Scientist: The target is a TerB family tellurite resistance protein from Bacillota, possibly just one domain of it, and the binder is a nanobody.

Target sequence: MKQVQKIAYVKALMYIAAADENVDETERQQFTQLGDLYGLTDSEISQVADSVIKKEESLESILGNITDRSTQLLLMYDLMAICYVDNNYSLAEKNNMRTITRIMGIEEAKLIEMESVMEESVTLHKKINSILEKQGDAQNENW

Starting nanobody: DVQLVESGGGLVQPGGSLRLSCAASESILFLYIMAWYRQGPGEQRELVAVIRAGGGPLYADSVKGRFTISRDNAKNMVYLLMSNLRPEDTAVYYCNRLGGKPWGQGTQVTVSS

What is the site like?

Colleague: It is mostly helical, with adjoining loops, and mixes hydrophobic and polar side chains. The starting nanobody has no dependable placement there. All structures and outcomes here are computed predictions, unverified by measurement. Numbering is sequential along each chain, with no antibody scheme.

Scientist: Each trial mutates the parent, meaning the best design so far. Would Y32H, in CDR1, be expected to outcompete the starting nanobody for the target?

Colleague: Yes, plausibly it would. The binder now adopts a defined pose, with H32 hydrogen bonding to the backbone of target A81 and Y84. The smaller ring, whose nitrogens can donate or accept hydrogen bonds, may suit that backbone better than tyrosine. Y32H is carried forward.

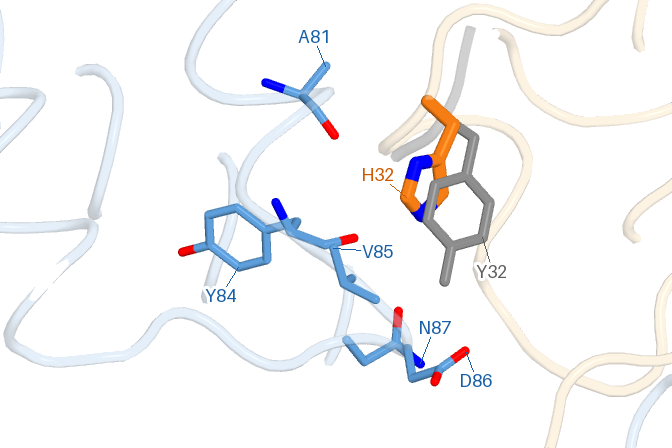
Y32H near target A81, Y84 and V85, with the old side chain gray, the new one orange and the target's residues blue. Only one of the repeated predictions is pictured each time, with dashes for its possible hydrogen bonds; the text goes by what most predictions agree on, which may be fewer bonds.

Scientist: Tell me whether I28P, also in CDR1, affects predicted binding.

Colleague: It seems to: binding improves. Isoleucine only grazes target N87, whereas proline rests against target V122 and H125. Binder S25 gains backbone hydrogen bonds to target H125 and N129, and binder L31 meets target S121, though binder S27 loses its packing against H125. Proline restricts the backbone and may hold the loop in a shape that fits this helix. I28P joins the parent.

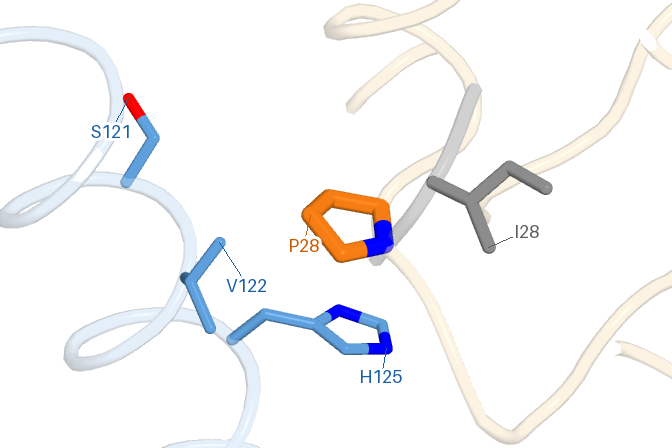
I28P beside target S121, V122 and H125, with the old binder laid onto the new pose.

Scientist: With L58H, in CDR2, is modelled binding tightened or loosened?

Colleague: Loosened, by the look of it. Both leucine and histidine lie against target L37 and Y38, so the difference is probably chemical: a polar ring is a poorer partner for that hydrophobic surface. The parent keeps leucine.

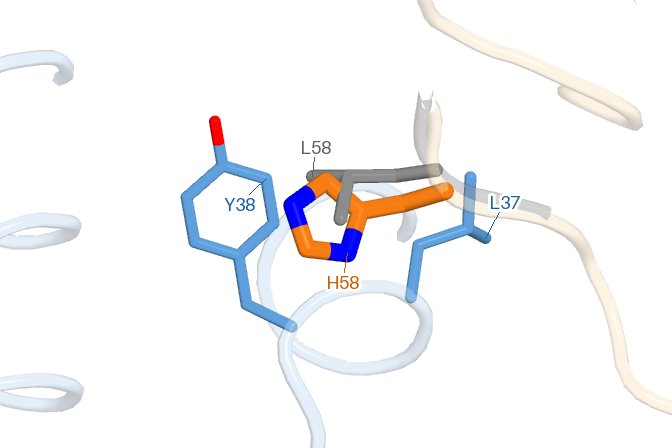
L58H beside target L37 and Y38.

Scientist: Does L58Y reduce the predicted affinity?

Colleague: Yes, it seems to fall sharply. Leucine's fit against target L37 and Y38 gives way to a complex that cannot be placed reliably. Tyrosine may be too bulky, and both rings tried here suggest a preference for a flexible aliphatic side chain. L58 stays.

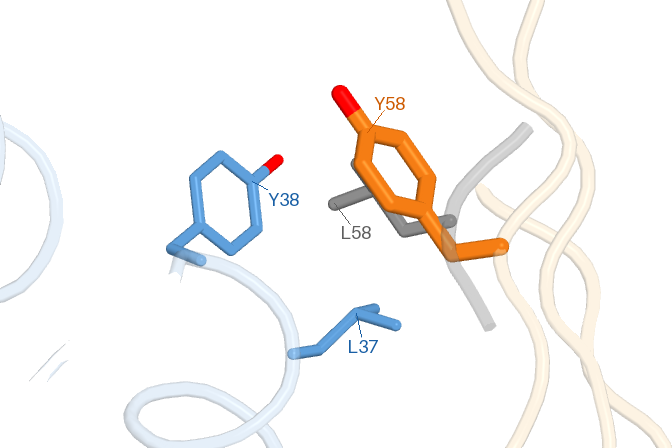
L58Y with target L37 and Y38.

Scientist: Would the E26F variant, in CDR1, be expected to outcompete the parent?

Colleague: Plausibly not; they look evenly matched. Glutamate brushes target H125, and phenylalanine merely skims target N87, H125 and N129. Elsewhere, binder Q44 loses its hydrogen bond to target Q29. Neither side chain appears buried enough to matter much, and the parent is unchanged.

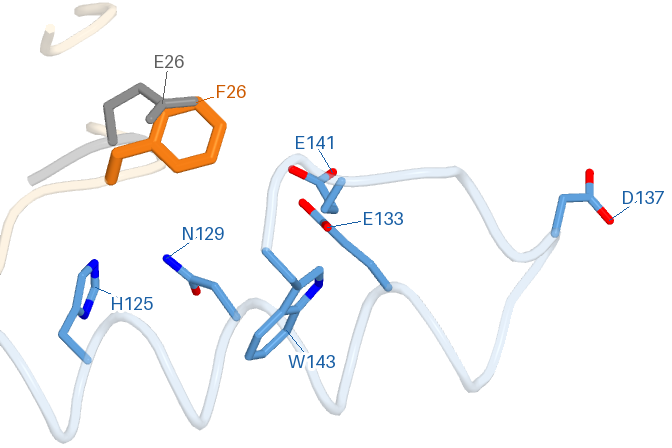
E26F near target H125, N129 and D137.

Scientist: Tell me whether L98G, in CDR3, affects predicted binding.

Colleague: It seems to: binding weakens greatly. Leucine nestles against target F31 and L34, and with glycine no credible pose remains. Removing the side chain probably empties a hydrophobic contact and makes the loop floppier. L98 is retained.

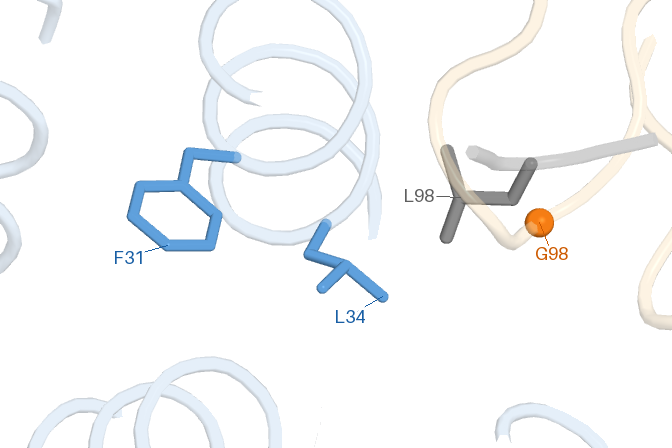
L98G with target F31 and L34.

Scientist: With I33V, in CDR1, is modelled binding tightened or loosened?

Colleague: Loosened a great deal, by the look of it. Isoleucine spans target D78 and I82, while valine, one carbon shorter, reaches only I82. Binder K101 also comes away from target E27, and binder W103 from target Q30. The extra reach may help seat this parent, so I33 stays.

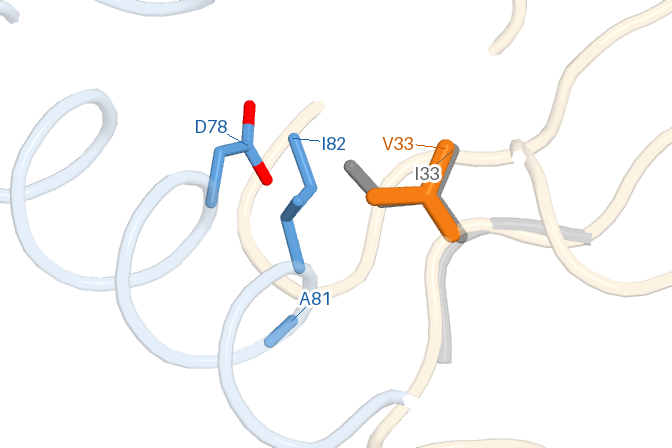
I33V beside target D78, A81 and I82.

Scientist: Does I33T reduce the predicted affinity?

Colleague: Yes, it seems to decrease. Threonine gives up isoleucine's contact with target I82 and scarcely reaches D78. Binder L98 leaves target F31, although binder H32 gains a hydrogen bond to the backbone of target A81. Lost reach could again be the cause, but the contacts don't clearly explain why polar threonine costs less than valine. The mutation is dropped.

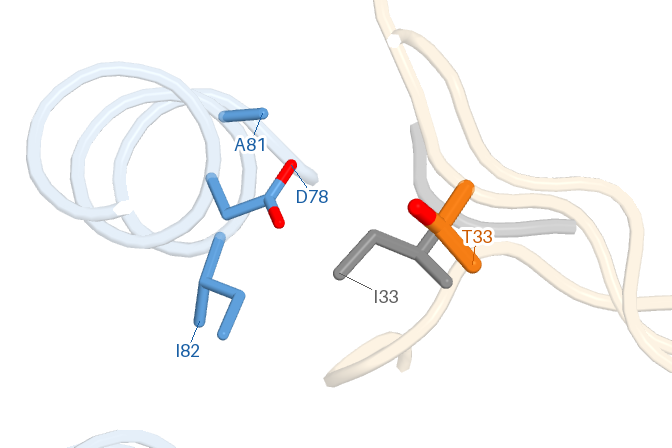
I33T beside target D78, A81 and I82.

Scientist: Would the Y59R variant, in CDR2, be expected to outcompete the parent?

Colleague: No, plausibly it would lose. Either side chain only brushes target L37, so the local contacts explain little. Farther off, binder S25 gains contact with target D137, but binder L98 leaves target F31, and binder K101 loses both its salt bridge to target D24 and its contact with E27. The effect may be indirect. Y59 stays.

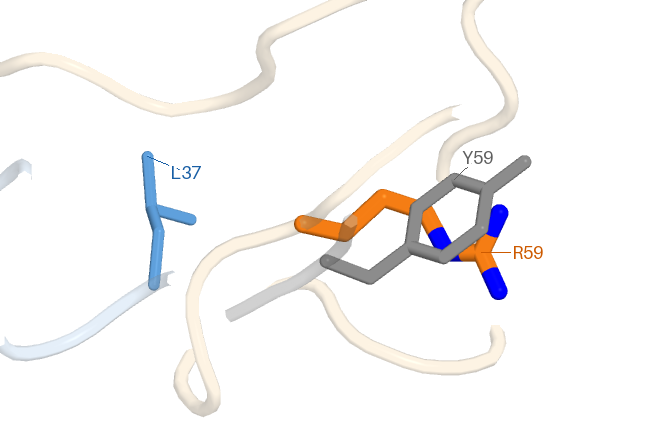
Y59R near target L37.

Scientist: Tell me whether G99F, in CDR3, affects predicted binding.

Colleague: It seems to: binding improves greatly. Glycine hardly meets target E27 and F31, whereas phenylalanine settles among target A17, Q30, F31, L34 and I82. Binder Y37, in the framework, also gains a hydrogen bond to target Q30. Binder L98 gives up target F31, and binder K101 loses target D24 and E27, salt bridge included. Filling a largely hydrophobic pocket apparently outweighs those losses. G99F is carried forward.

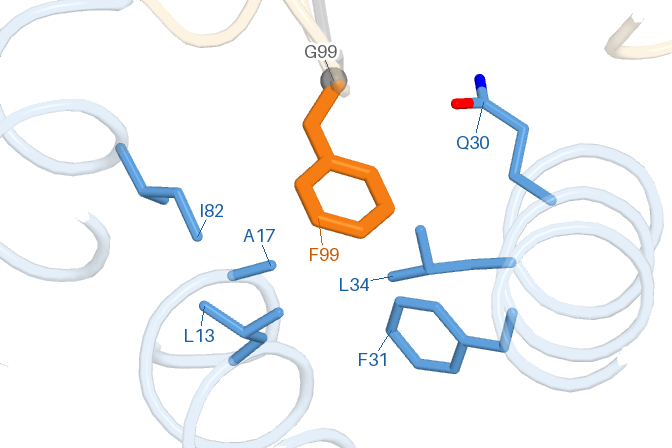
G99F among target A17, Q30, F31, L34 and I82.

Scientist: With A53K, in CDR2, is modelled binding tightened or loosened?

Colleague: Seemingly neither. Lysine keeps alanine's contact with target Y77. The backbone hydrogen bonds from binder positions 53 and 54 to target D78 disappear, while binder R52 comes to rest on target Y38. These changes may offset each other, and the new positive charge forms no salt bridge with D78. The parent keeps alanine.

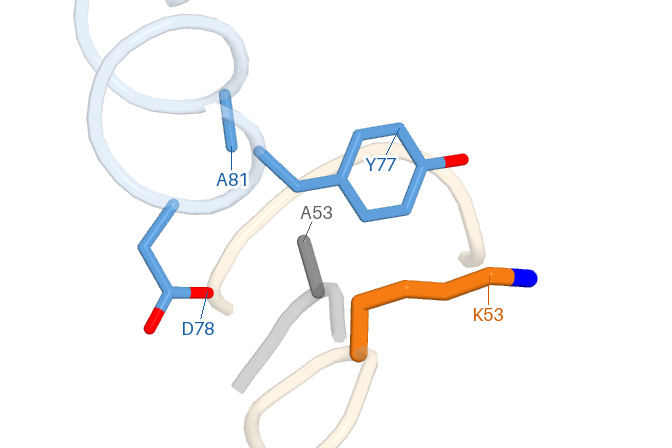
A53K beside target Y77, D78 and A81.

Scientist: Does G54S, next door, reduce the predicted affinity?

Colleague: No, it seems to increase. Glycine offers only a backbone hydrogen bond to target D78. Serine keeps that, adds one from its hydroxyl and fits against target L74 and Y77. Binder S25 also gains contact with target D137. A small hydrogen bond donor appears well suited to the aspartate, and G54S enters the parent.

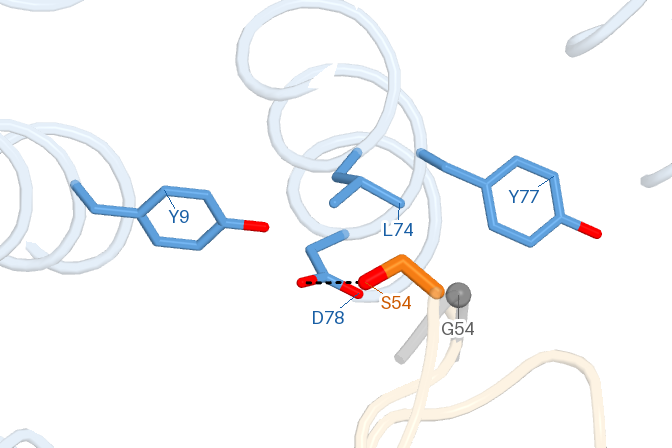
G54S beside target L74, Y77 and D78.

Scientist: Would the A53G variant be expected to outcompete this parent?

Colleague: No, plausibly it would lose. Glycine makes only glancing contact with target Y77 and lacks alanine's backbone hydrogen bond to D78. Binder S54 loses target L74 and its own backbone bond to D78, and binder R97 loses its bond to the backbone of target V85. Since lysine is tolerated, position 53 probably needs at least a methyl group against Y77. A53 stays.

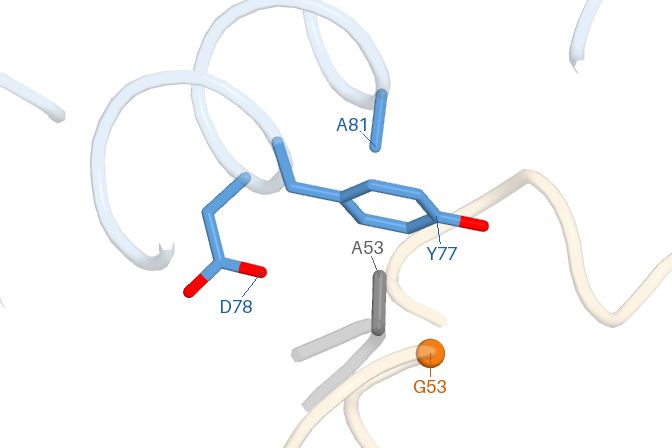
A53G beside target Y77, D78 and A81.

Scientist: Tell me whether P28L, in CDR1, affects predicted binding.

Colleague: It seems to: binding weakens. In this parent proline lies against target S121, V122 and H125, and leucine misses V122. Both isoleucine and leucine trail proline, which suggests that its compact, rigid ring matters more than hydrophobic bulk. P28 is kept.

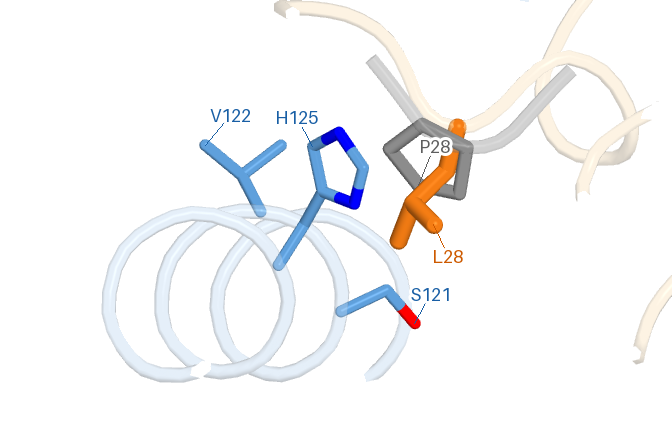
P28L beside target S121, V122 and H125.

Scientist: With L98K, in CDR3, is modelled binding tightened or loosened?

Colleague: Much loosened, by the look of it. Lysine still contacts target L34, as leucine does, but the pose shifts. Binder F30 moves onto target V122 and H125, and binder L31 onto target V85. Meanwhile binder V5 leaves target A138, and binder S25 loses its backbone bonds to target H125 and N129. A charge is probably unwelcome beside the hydrophobic pocket, and neither lysine nor glycine supplies a fully nonpolar side chain there. L98 stays.

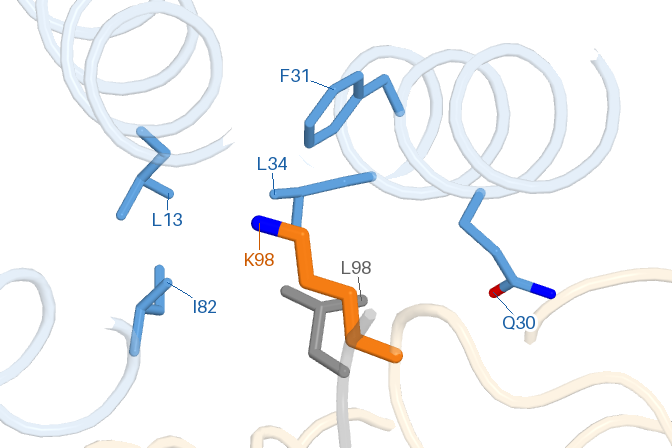
L98K near target F31, L34 and I82.

Scientist: Does S27Q, in CDR1, reduce the predicted affinity?

Colleague: Yes, it seems to decrease. Serine hydrogen bonds to target N87 and, through its backbone, to H125, while glutamine only grazes them. Binder S25 also leaves target D137, binder S54 leaves target Y77, and binder R45 loses a backbone bond to target Q33. Glutamine is probably too long for serine's close polar fit, so the parent keeps S27.

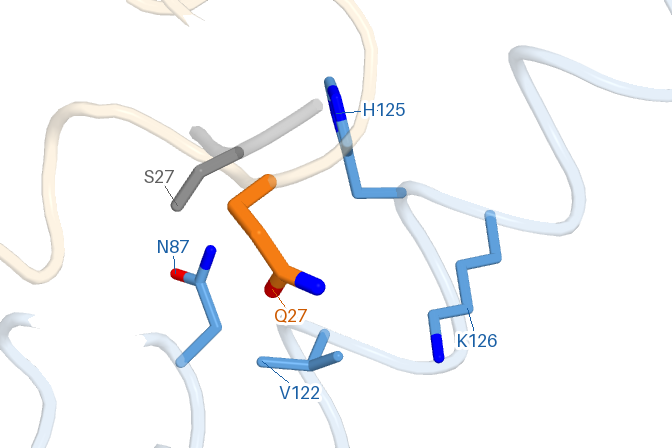
S27Q near target N87, V122 and H125.

Scientist: Would I33T, now made alongside F99 and S54, be expected to outcompete the parent?

Colleague: Plausibly not; they look evenly matched. Isoleucine sits against target D78, A81 and I82, while threonine just brushes D78 and A81. Binder P28 leaves target S121, binder A53 and R97 lose their hydrogen bonds to target D78 and V85 respectively, and binder D1 approaches the like-charged target D86. Those contacts don't explain the tie. Perhaps the newer anchors make position 33 less critical than before. The mutation is not adopted.

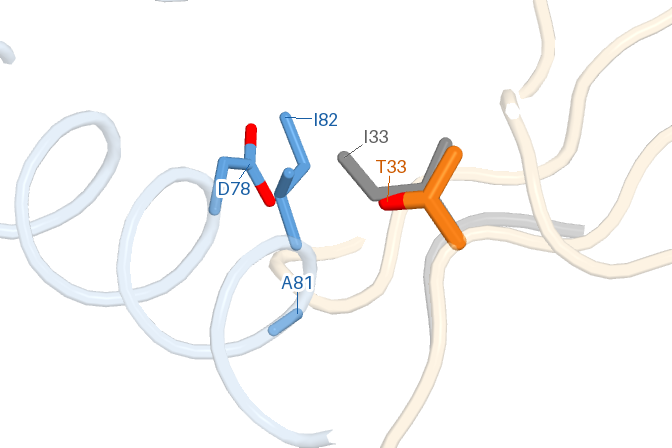
I33T, in the parent carrying F99 and S54, beside target D78, A81 and I82.

Scientist: Which design comes out best overall?

Colleague: The one carrying I28P, Y32H, G54S and G99F. It is predicted to bind far better than the start, with a confidently modelled interface.

Final nanobody: DVQLVESGGGLVQPGGSLRLSCAASESPLFLHIMAWYRQGPGEQRELVAVIRASGGPLYADSVKGRFTISRDNAKNMVYLLMSNLRPEDTAVYYCNRLFGKPWGQGTQVTVSS

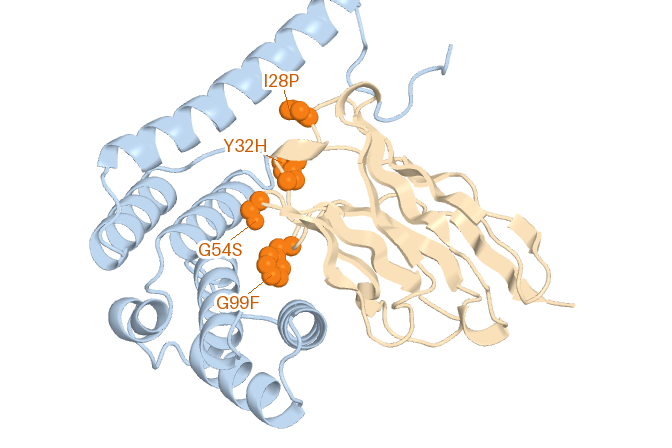
The whole final complex, with the target pale blue, the binder pale orange and the side chains that differ from the start as orange spheres.

Scientist: So what does this target want from a binder?

Colleague: Above all, the predictions favor hydrophobic side chains in CDR3: phenylalanine at binder position 99 in the pocket around target F31, L34 and I82, with leucine at 98 beside it. In CDR2 they favor leucine at 58 against target L37 and Y38, a side chain at 53 to meet target Y77, and serine at 54 to hydrogen bond with target D78.

In CDR1 they favor a short polar serine at 27, a rigid proline at 28 and histidine at 32, which in the final model lies against target V85. Isoleucine is the safest choice at 33, though threonine is tolerated in the later parent. The framework contributes modelled contacts too, including binder S25 with target H125 and N129, and binder Y37 with target Q30.

The predictions argue against glycine or lysine at 98, histidine or tyrosine at 58, glycine at 53, valine at 33, leucine at 28, glutamine at 27 and arginine at 59. Added bulk brings no predicted gain at 26, where it only skims the target, and is most favored at 99, where it has a pocket to fill.